# Replacements in a nanobody modelled against tRNA (cytidine(34)-2'-O)-methyltransferase

Target, from Alphaproteobacteria (possibly one domain of the protein): MTMNPTFEIVLFQPEIPPNTGNIIRLCANTGSRLHLIKPLGFDLSNKSLRRAGLDYKKNVEIIIHNNLKSFFEKNSQQNIYMFTKFGNTSYEKVNYKHGDFLLFGSESKGYTDEVFKIMKNRIKIFIPMLPNSRSINLANSVSICLFEAWRQNSFDYFKIMK

Starting nanobody (VHH): QVQLQESGGGLVQAGGSLRLSCAASGSISSDDPMGWYRQAPGKQREFVAISFGNVIIIAGSVKGRFTISRDNAKNTVYLQMNSLEPEDTAVYYCNVQAGGRSYWGQGTQVTVSA

Co-folded model of the target and the binder:
């Protein structure tokens, strides 16, 4: 049986393999699909990714995109929410629906100017923090936003009967 | 050391299907990545799909048309290619990463005619 993704998680140019490995596990546990936008800071054969593939019996599907433009050409008609500390909408105030795309920036650099241009008219969300706080770890940020989106949808999931 | 034997290429009309196979000899575990790259004439080699453990990674350009699968008992990886388009014409290369090394097959030609 195949399932429609609960949510679509998108990592822009991720750099730190353990973060991506943890997000793979998170996607497996939530029925979410993972997208990676190149360049990556690690090889696809990295041990952290391979170890995440051993944790579950179900396959985890990851879609890799050569660049943001390629991703956007296939997905521009979807609801895409952009996580950034520069956003003006707190993550819990967004009305999420199943299959929505949640976009996250790279660990050290966030996003390029091109990303901000392409995403100009998309909702930018942030996670509230105390003033002068260090950035929240990428895997934790994904977990916070994904579980709020899923909570709003009653933790439902879909099966495709074929 | 690992040796790779690819098969399944050929000529097909647009909309058709092909299944590529790559059998690996040697010591390979289920978490060793096995997958496919392709190179069209005049273009750089590009990633198509890879499988390791319970993870499948696929290029967005073929998502929904191509499916990777694996038979660990036979050390064999497959690429099922459906709804083929002329733009899929390329030499398809098997890649296996085992023991810290990367191994490549000789390549198999896939030609999709209009």
């Amino acid at each position: 049986m195949t399932m429609n993704p609960t949510f679509e998680i998108v990592l822009f140019q991720p750099e730190i393999p353990p973060n991506t490995g943890n997000i793979i596990r998170l996607c497996a546990n939530t029925g979410s699909r993972l997208h990676l936008i190149k360049p990556l800071g690690f090889d696809l054969s990295n041990k952290s990714l391979r170890r995440a593939g051993l944790d579950y019996k179900k396959n985890v599907e990851i879609i890799i995109h050569n660049n943001l433009k390629s991703f956007f050409e296939k997905n521009s008609q979807q609801n895409i929410y952009m996580f950034t500390k520069f956003g003006n909408t707190s993550y819990e105030k967004v009305n999420y629906k199943h299959g929505d795309f949640l976009l996250f920036g790279s660990e050290s650099k966030g996003y390029t100017d091109e990303v901000f241009k392409i995403m100009k008219n998309r909702i930018k969300i942030f996670i509230p923090m105390l003033p002068n706080s260090r950035s929240i770890n990428l895997a934790n940020s994904v977990s916070i936003c994904l579980f709020e989106a899923w909570r709003q949808n009653s933790f439902d999931y879909f099966k495709i009967m074929k | 050391q690992v040796q790779l034997q690819e098969s399944g290429g050929g000529l097909v009309q647009a909309g058709g299907s092909l299944r590529l196979s790559c059998a690996a000899s040697g010591s390979i575990s289920s978490d060793d990545p096995m997958g496919w790259y392709r190179q069209a004439p005049g273009k750089q080699r590009e990633f198509v799909a890879i499988s390791f453990g319970n993870v499948i990674i696929i290029a967005g350009s073929v998502k929904g048309r191509f499916t990777i699968s694996r038979d660990n008992a036979k050390n064999t990886v497959y690429l099922q290619m459906n709804s083929l388009e002329p733009e899929d014409t390329a030499v398809y290369y098997c890649n296996v990463q085992a023991g810290g090394r990367s191994y490549w097959g000789q390549g198999t030609q896939v030609t999709v005619s209009a």

Residues were numbered sequentially along each chain, not by an antibody scheme. All structures and effects came from computation, and none was measured experimentally.

The site comprised a target strand (V60 to H65), a helical stretch (L49, R50, G53, L54) and the adjoining loops (L44, S45 and Y56 to N59). In the starting model, binder N54, I56 and I58 in CDR2 and framework G60 ran alongside the strand, pairing with it through backbone hydrogen bonds. Binder F47 and I57 lay against target L44 and I64, and binder F52 against target L49 and R50. Salt bridges joined binder D32 in CDR1 to target R50, and framework K63 to target E61. From CDR3, Q97 formed a hydrogen bond with target S45.

Each design was made from, and compared with, the current lead, initially the starting nanobody.

## Design 1: P33Y

The CDR1 replacement P33Y made predicted affinity much lower. Proline had rested against target S45 and R50, whereas the tyrosine variant could not be placed reliably on the target. A large aromatic ring may not have fitted the space occupied by the compact proline. P33 was retained.

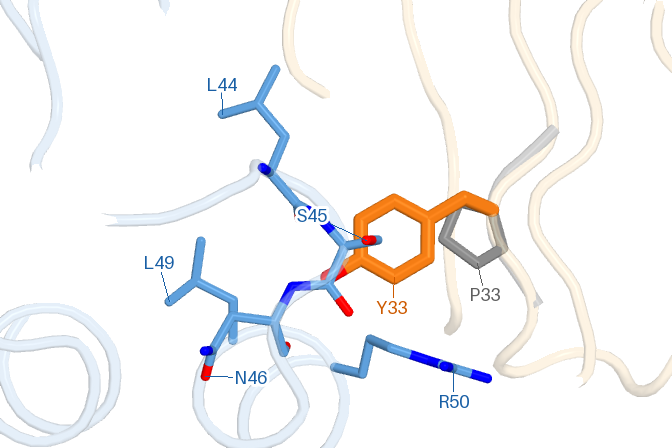
P33Y overlaid on the earlier pose near target S45, L49 and R50, with the old side chain gray, the new one orange and target residues blue. These views use one predicted model apiece and draw its polar contacts as dashes; some don't hold up in repeat predictions, and the text doesn't count them.

## Design 2: F52I

With F52I in CDR2, the modelled interface deteriorated sharply. Phenylalanine had packed against target L49 and R50, and no dependable binding arrangement emerged with isoleucine. Hydrophobicity alone thus seemed insufficient: a flat ring can cover a leucine and lie along an arginine in a way that a shorter, branched side chain cannot. The starting nanobody remained the current lead.

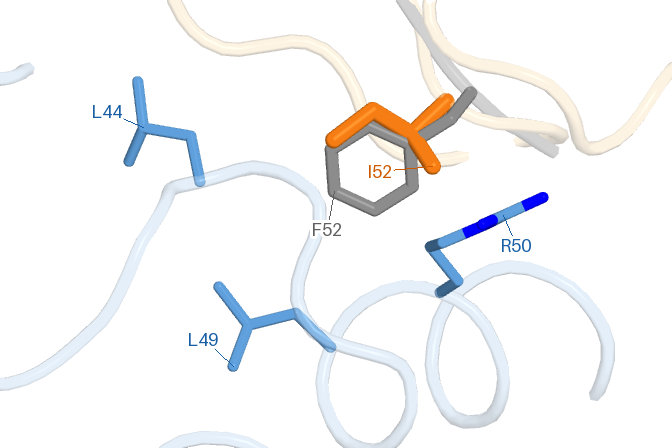
F52I superimposed on the earlier pose, with target L44, L49 and R50.

## Design 3: D31S and N54Y

D31S in CDR1 and N54Y in CDR2 together gave higher predicted affinity. Binder S31 still touched target L54, although this model lacked the hydrogen bond from the backbone of D31 to target R50. Binder Y54 preserved the backbone pairing with target G53 and V60. It gave up the asparagine's hydrogen bond to the backbone of target Y56, but extended its packing from Y56 and K57 to K58.

An aromatic ring could plausibly cover more of this loop, including the hydrocarbon portions of its lysines, but this design alone could not separate the two replacements. Both were carried forward.

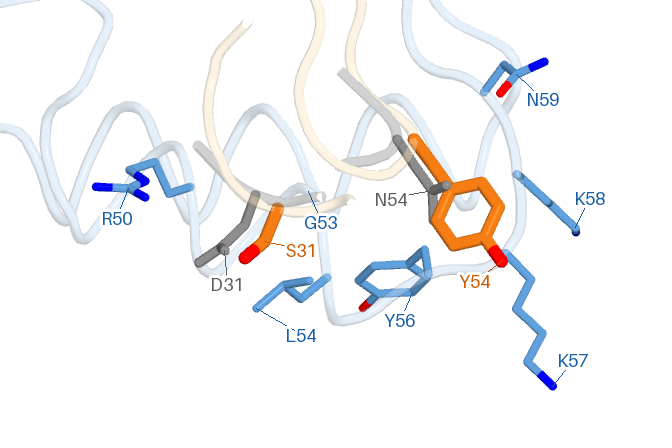
N54Y and D31S, shown with target R50, L54 and the Y56 to N59 loop.

## Design 4: I57V

Shortening a CDR2 side chain by the replacement I57V improved the modelled interface. Isoleucine had contacted target L44, I62 and I64; valine touched only I62 and I64. Predicted affinity therefore rose even though a contact was lost. Valine keeps the beta-branching that suits a strand, and its smaller size may have let the paired strands settle together more comfortably. This design became the current lead.

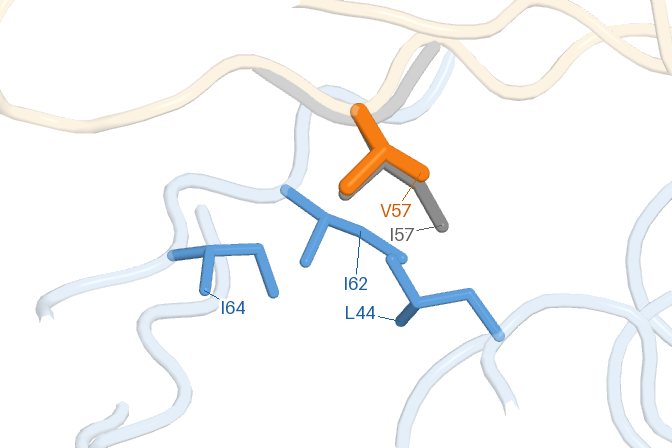
I57V beside target L44, I62 and I64.

## Design 5: S31D

Restoring the original CDR1 aspartate with S31D left predicted affinity essentially unchanged. In this comparison, both residues packed against target L54 and made a backbone hydrogen bond to target R50, while aspartate added a salt bridge to R50. The extra charge pair may have been worth little because binder D32 already engaged that arginine. The indifference of position 31 suggested that N54Y had supplied most of the gain in design 3. S31 stayed.

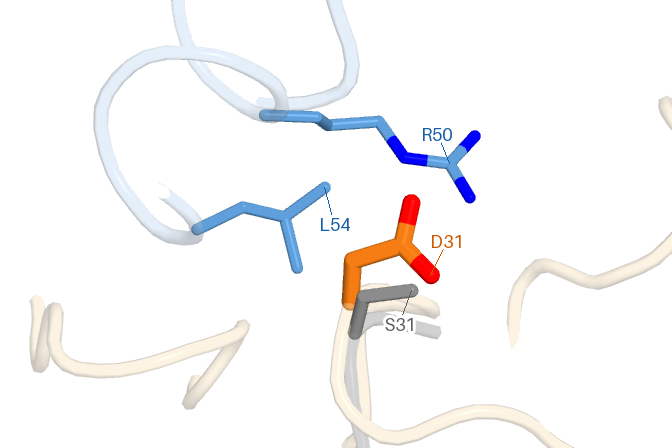
S31D with target R50 and L54.

## Design 6: V57L

Predicted affinity was far lower after V57L in CDR2. Leucine reached target L44 and still touched I62, but lost the contact that valine had made with I64. As leucine and the original isoleucine are the same size, shape probably mattered as well as bulk: leucine branches farther from the backbone and is less inclined to form strands. The apparent order of preference was valine, isoleucine, then leucine, and V57 was kept.

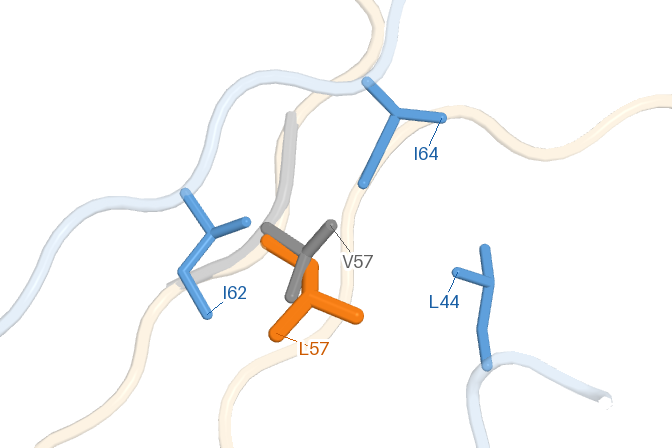
V57L among target L44, I62 and I64.

## Design 7: I58Y

The modelled interface was about as good with I58Y in CDR2 as without it. Both residues paired with the backbone of target I62 and I64 and lay against I63, and tyrosine also reached E61. This position appeared to contribute mainly through its backbone, with room for a larger side chain but no evident reward. The current lead retained I58.

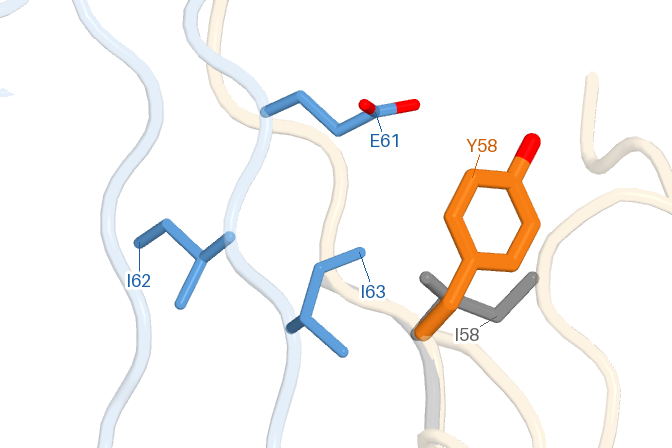
I58Y next to target E61, I62 and I63.

## Design 8: G53Y and V55I

When G53Y and V55I were combined in CDR2, the modelled interface deteriorated. Binder G53 had only grazed target G53, whereas tyrosine packed against it and target L54. Binder I55 contacted target A52 and G53, in place of the G53 and I62 touched by valine.

Nearby, binder I56 gained contact with target N59, and binder V57 with target L44. However, binder S31 lost target L54, and binder Y54 lost its backbone hydrogen bond to target G53. The added bulk may have displaced the CDR2 turn from the helix, though neither replacement could be blamed individually. Neither was adopted.

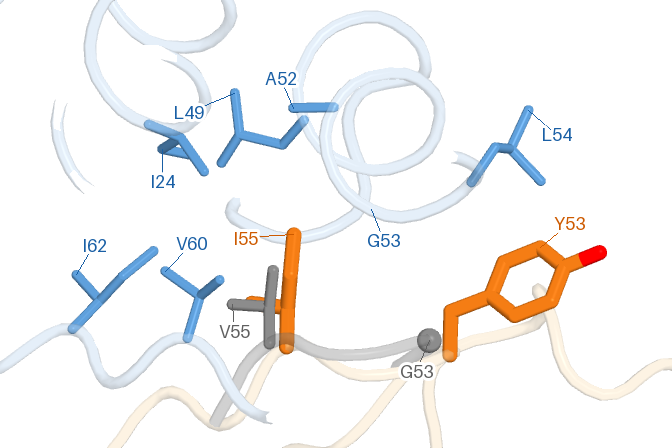
V55I and G53Y in the binder, with target A52, G53, L54 and I62 among the surrounding residues.

## Design 9: Y54W

Y54W in CDR2 made no appreciable difference to predicted affinity. Tryptophan maintained the backbone bonds to target G53 and V60, and packed against K57, K58 and N59, where tyrosine in the current lead lay against Y56 and K57. The target loop seemed to accept either aromatic ring, each covering a somewhat different patch. Y54 remained in place.

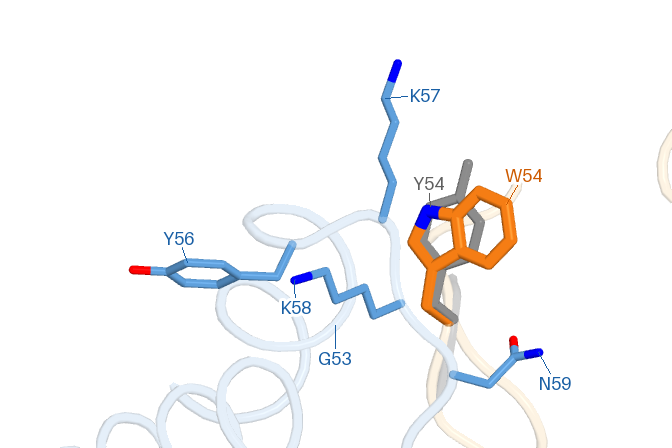
Y54W against target G53 and the Y56 to N59 loop.

## Design 10: Y54S

At the same position, Y54S caused a steep fall in predicted affinity. The variant had no trustworthy pose, so its contacts could not be assigned. Serine could in principle make the same backbone bonds as tyrosine, but offered little surface for target Y56 and K57. Together with the asparagine and tryptophan results, this suggested that coverage of the loop mattered. The replacement was discarded.

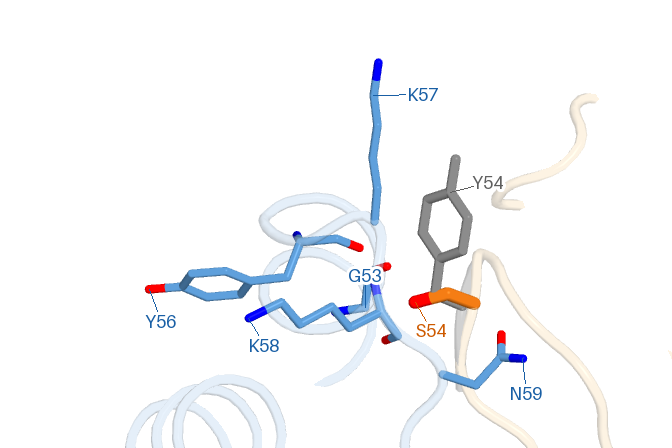
Y54S laid onto the earlier pose near target Y56, K57 and K58.

## Design 11: D32Q and Y54E

The modelled interface deteriorated greatly with D32Q in CDR1 and Y54E in CDR2. Neutral Q32 lost the salt bridge to target R50 and made no consistent target contact. Binder E54 still lay against target Y56 and K57 and bonded to the backbone of G53, but no longer to V60. The nanobody also shifted, and binder I58 lost contact with target I63.

Glutamate formed no salt bridge despite the neighbouring target lysines. Loss of the charge, the ring or both could have caused the decline, and the current lead was unchanged.

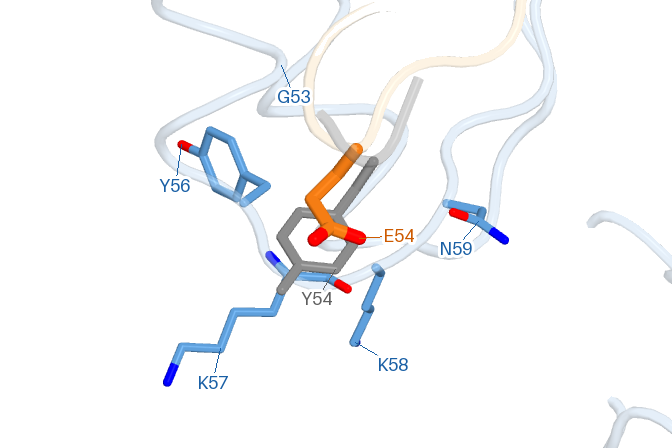
Y54E with target G53, Y56, K57, K58 and N59.

## Design 12: P33T and I56S

Pairing P33T in CDR1 with I56S in CDR2 lowered predicted affinity. Proline had packed against target R50, whereas threonine only brushed S45 and R50. Binder S56 preserved the backbone bonds of isoleucine to target V60 and I62, and binder I50 gained a contact with target L44. Looser packing at position 33 or the weaker strand preference of serine might have been responsible, but their effects were not separated. Both were dropped.

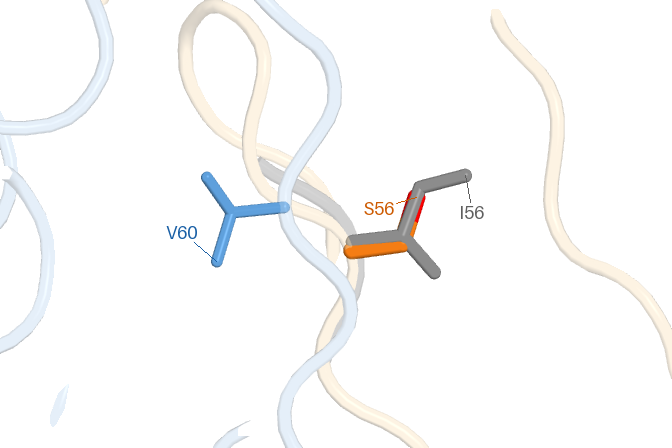
I56S beside target V60.

## Design 13: I56F

Predicted affinity was higher with I56F in CDR2. Phenylalanine kept the backbone pairing with target V60 and I62 and added packing against N59, while binder K63 ceased to pack against target E61 but kept its salt bridge. The ring probably helped by reaching the end of the target loop without disturbing the strand. This design became the current lead.

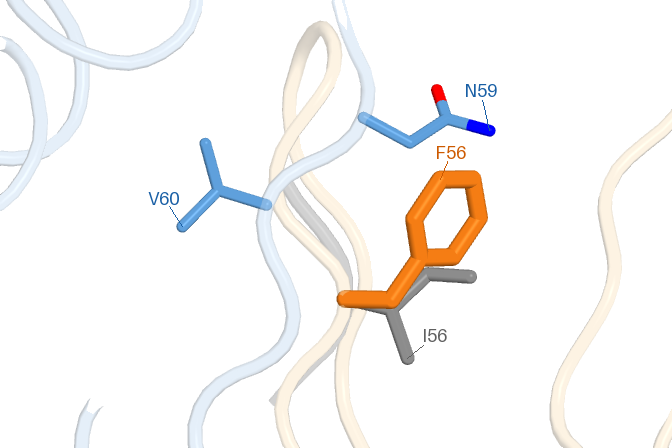
I56F with target N59 and V60.

## Design 14: P33I

After P33I in CDR1, the modelled interface neither improved nor deteriorated noticeably. Proline had contacted target S45 and R50, and isoleucine kept only S45. Binder I50 gained contact with target L44, while binder Q97 lost its hydrogen bond to S45, changes that may have offset one another. Proline was thus not essential, and the earlier result with tyrosine more likely reflected its bulk. P33 was nevertheless retained.

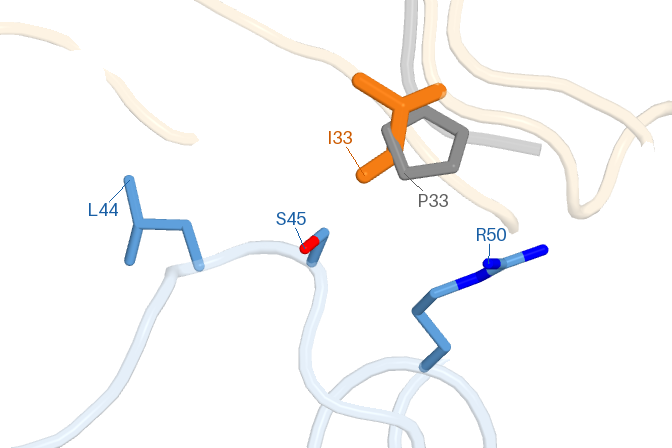
P33I near target L44, S45 and R50.

## Design 15: V55R

V55R in CDR2 gave much lower predicted affinity. Valine had packed against target I62, and the arginine variant yielded no credible placement. Its long, charged side chain was probably ill suited to this largely nonpolar spot between the target's helix and strand. V55 was kept.

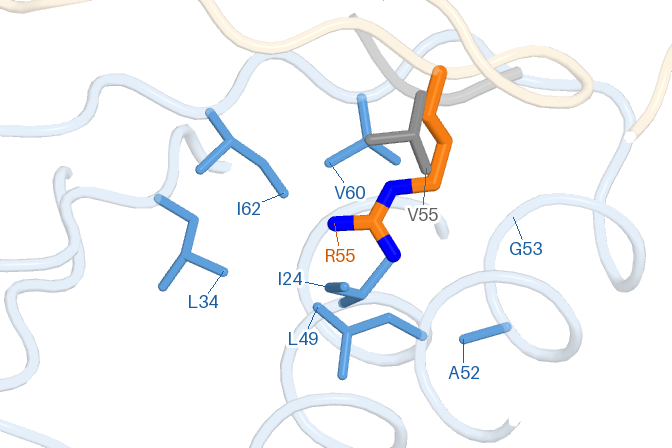
V55R overlaid on the earlier pose, with target residues including I24, L49, V60 and I62.

## The final design

Design 13 was the best overall, carrying D31S, N54Y, I56F and I57V. Its predicted affinity was much higher than that of the starting nanobody, and its interface was modelled with confidence.

Final sequence: QVQLQESGGGLVQAGGSLRLSCAASGSISSSDPMGWYRQAPGKQREFVAISFGYVFVIAGSVKGRFTISRDNAKNTVYLQMNSLEPEDTAVYYCNVQAGGRSYWGQGTQVTVSA

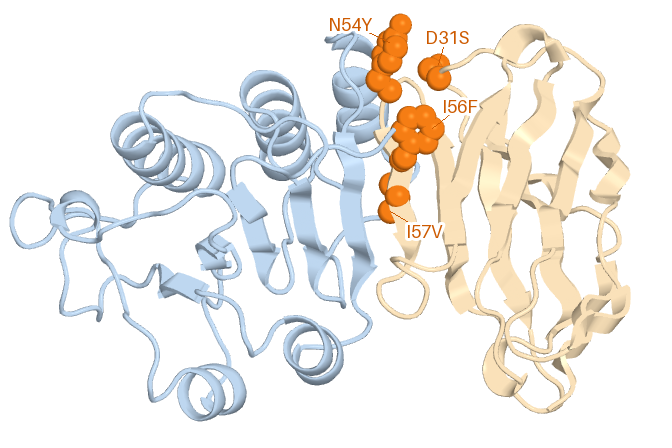
The whole final complex, with the target pale blue, the binder pale orange and side chains that differ from the start as orange spheres.

## What the predictions favored

The predictions favored a binder that paired its backbone, through positions 54, 56, 58 and 60, with the target strand from V60 to I64. Along this segment they preferred aromatic side chains facing the target loop: tyrosine or tryptophan at 54 and phenylalanine at 56. Small, beta-branched valine was best at 57, against target I62 and I64, and was also retained at 55. Near target R50, the preferred arrangement had phenylalanine at binder position 52, proline or isoleucine at 33, and aspartate at 32, although that salt bridge was never tested alone. Positions 31 and 58 tolerated the alternatives tried. Binder F47, K63 and Q97 also contacted the target but were not varied.

The models argued against tyrosine at 33, isoleucine at 52, serine at 54, arginine at 55 and leucine at 57. They also disfavored the pairs G53Y with V55I, D32Q with Y54E, and P33T with I56S. Added contacts alone did not ensure higher predicted affinity, which appeared to depend on side chains that fitted their local space while preserving the backbone pairing.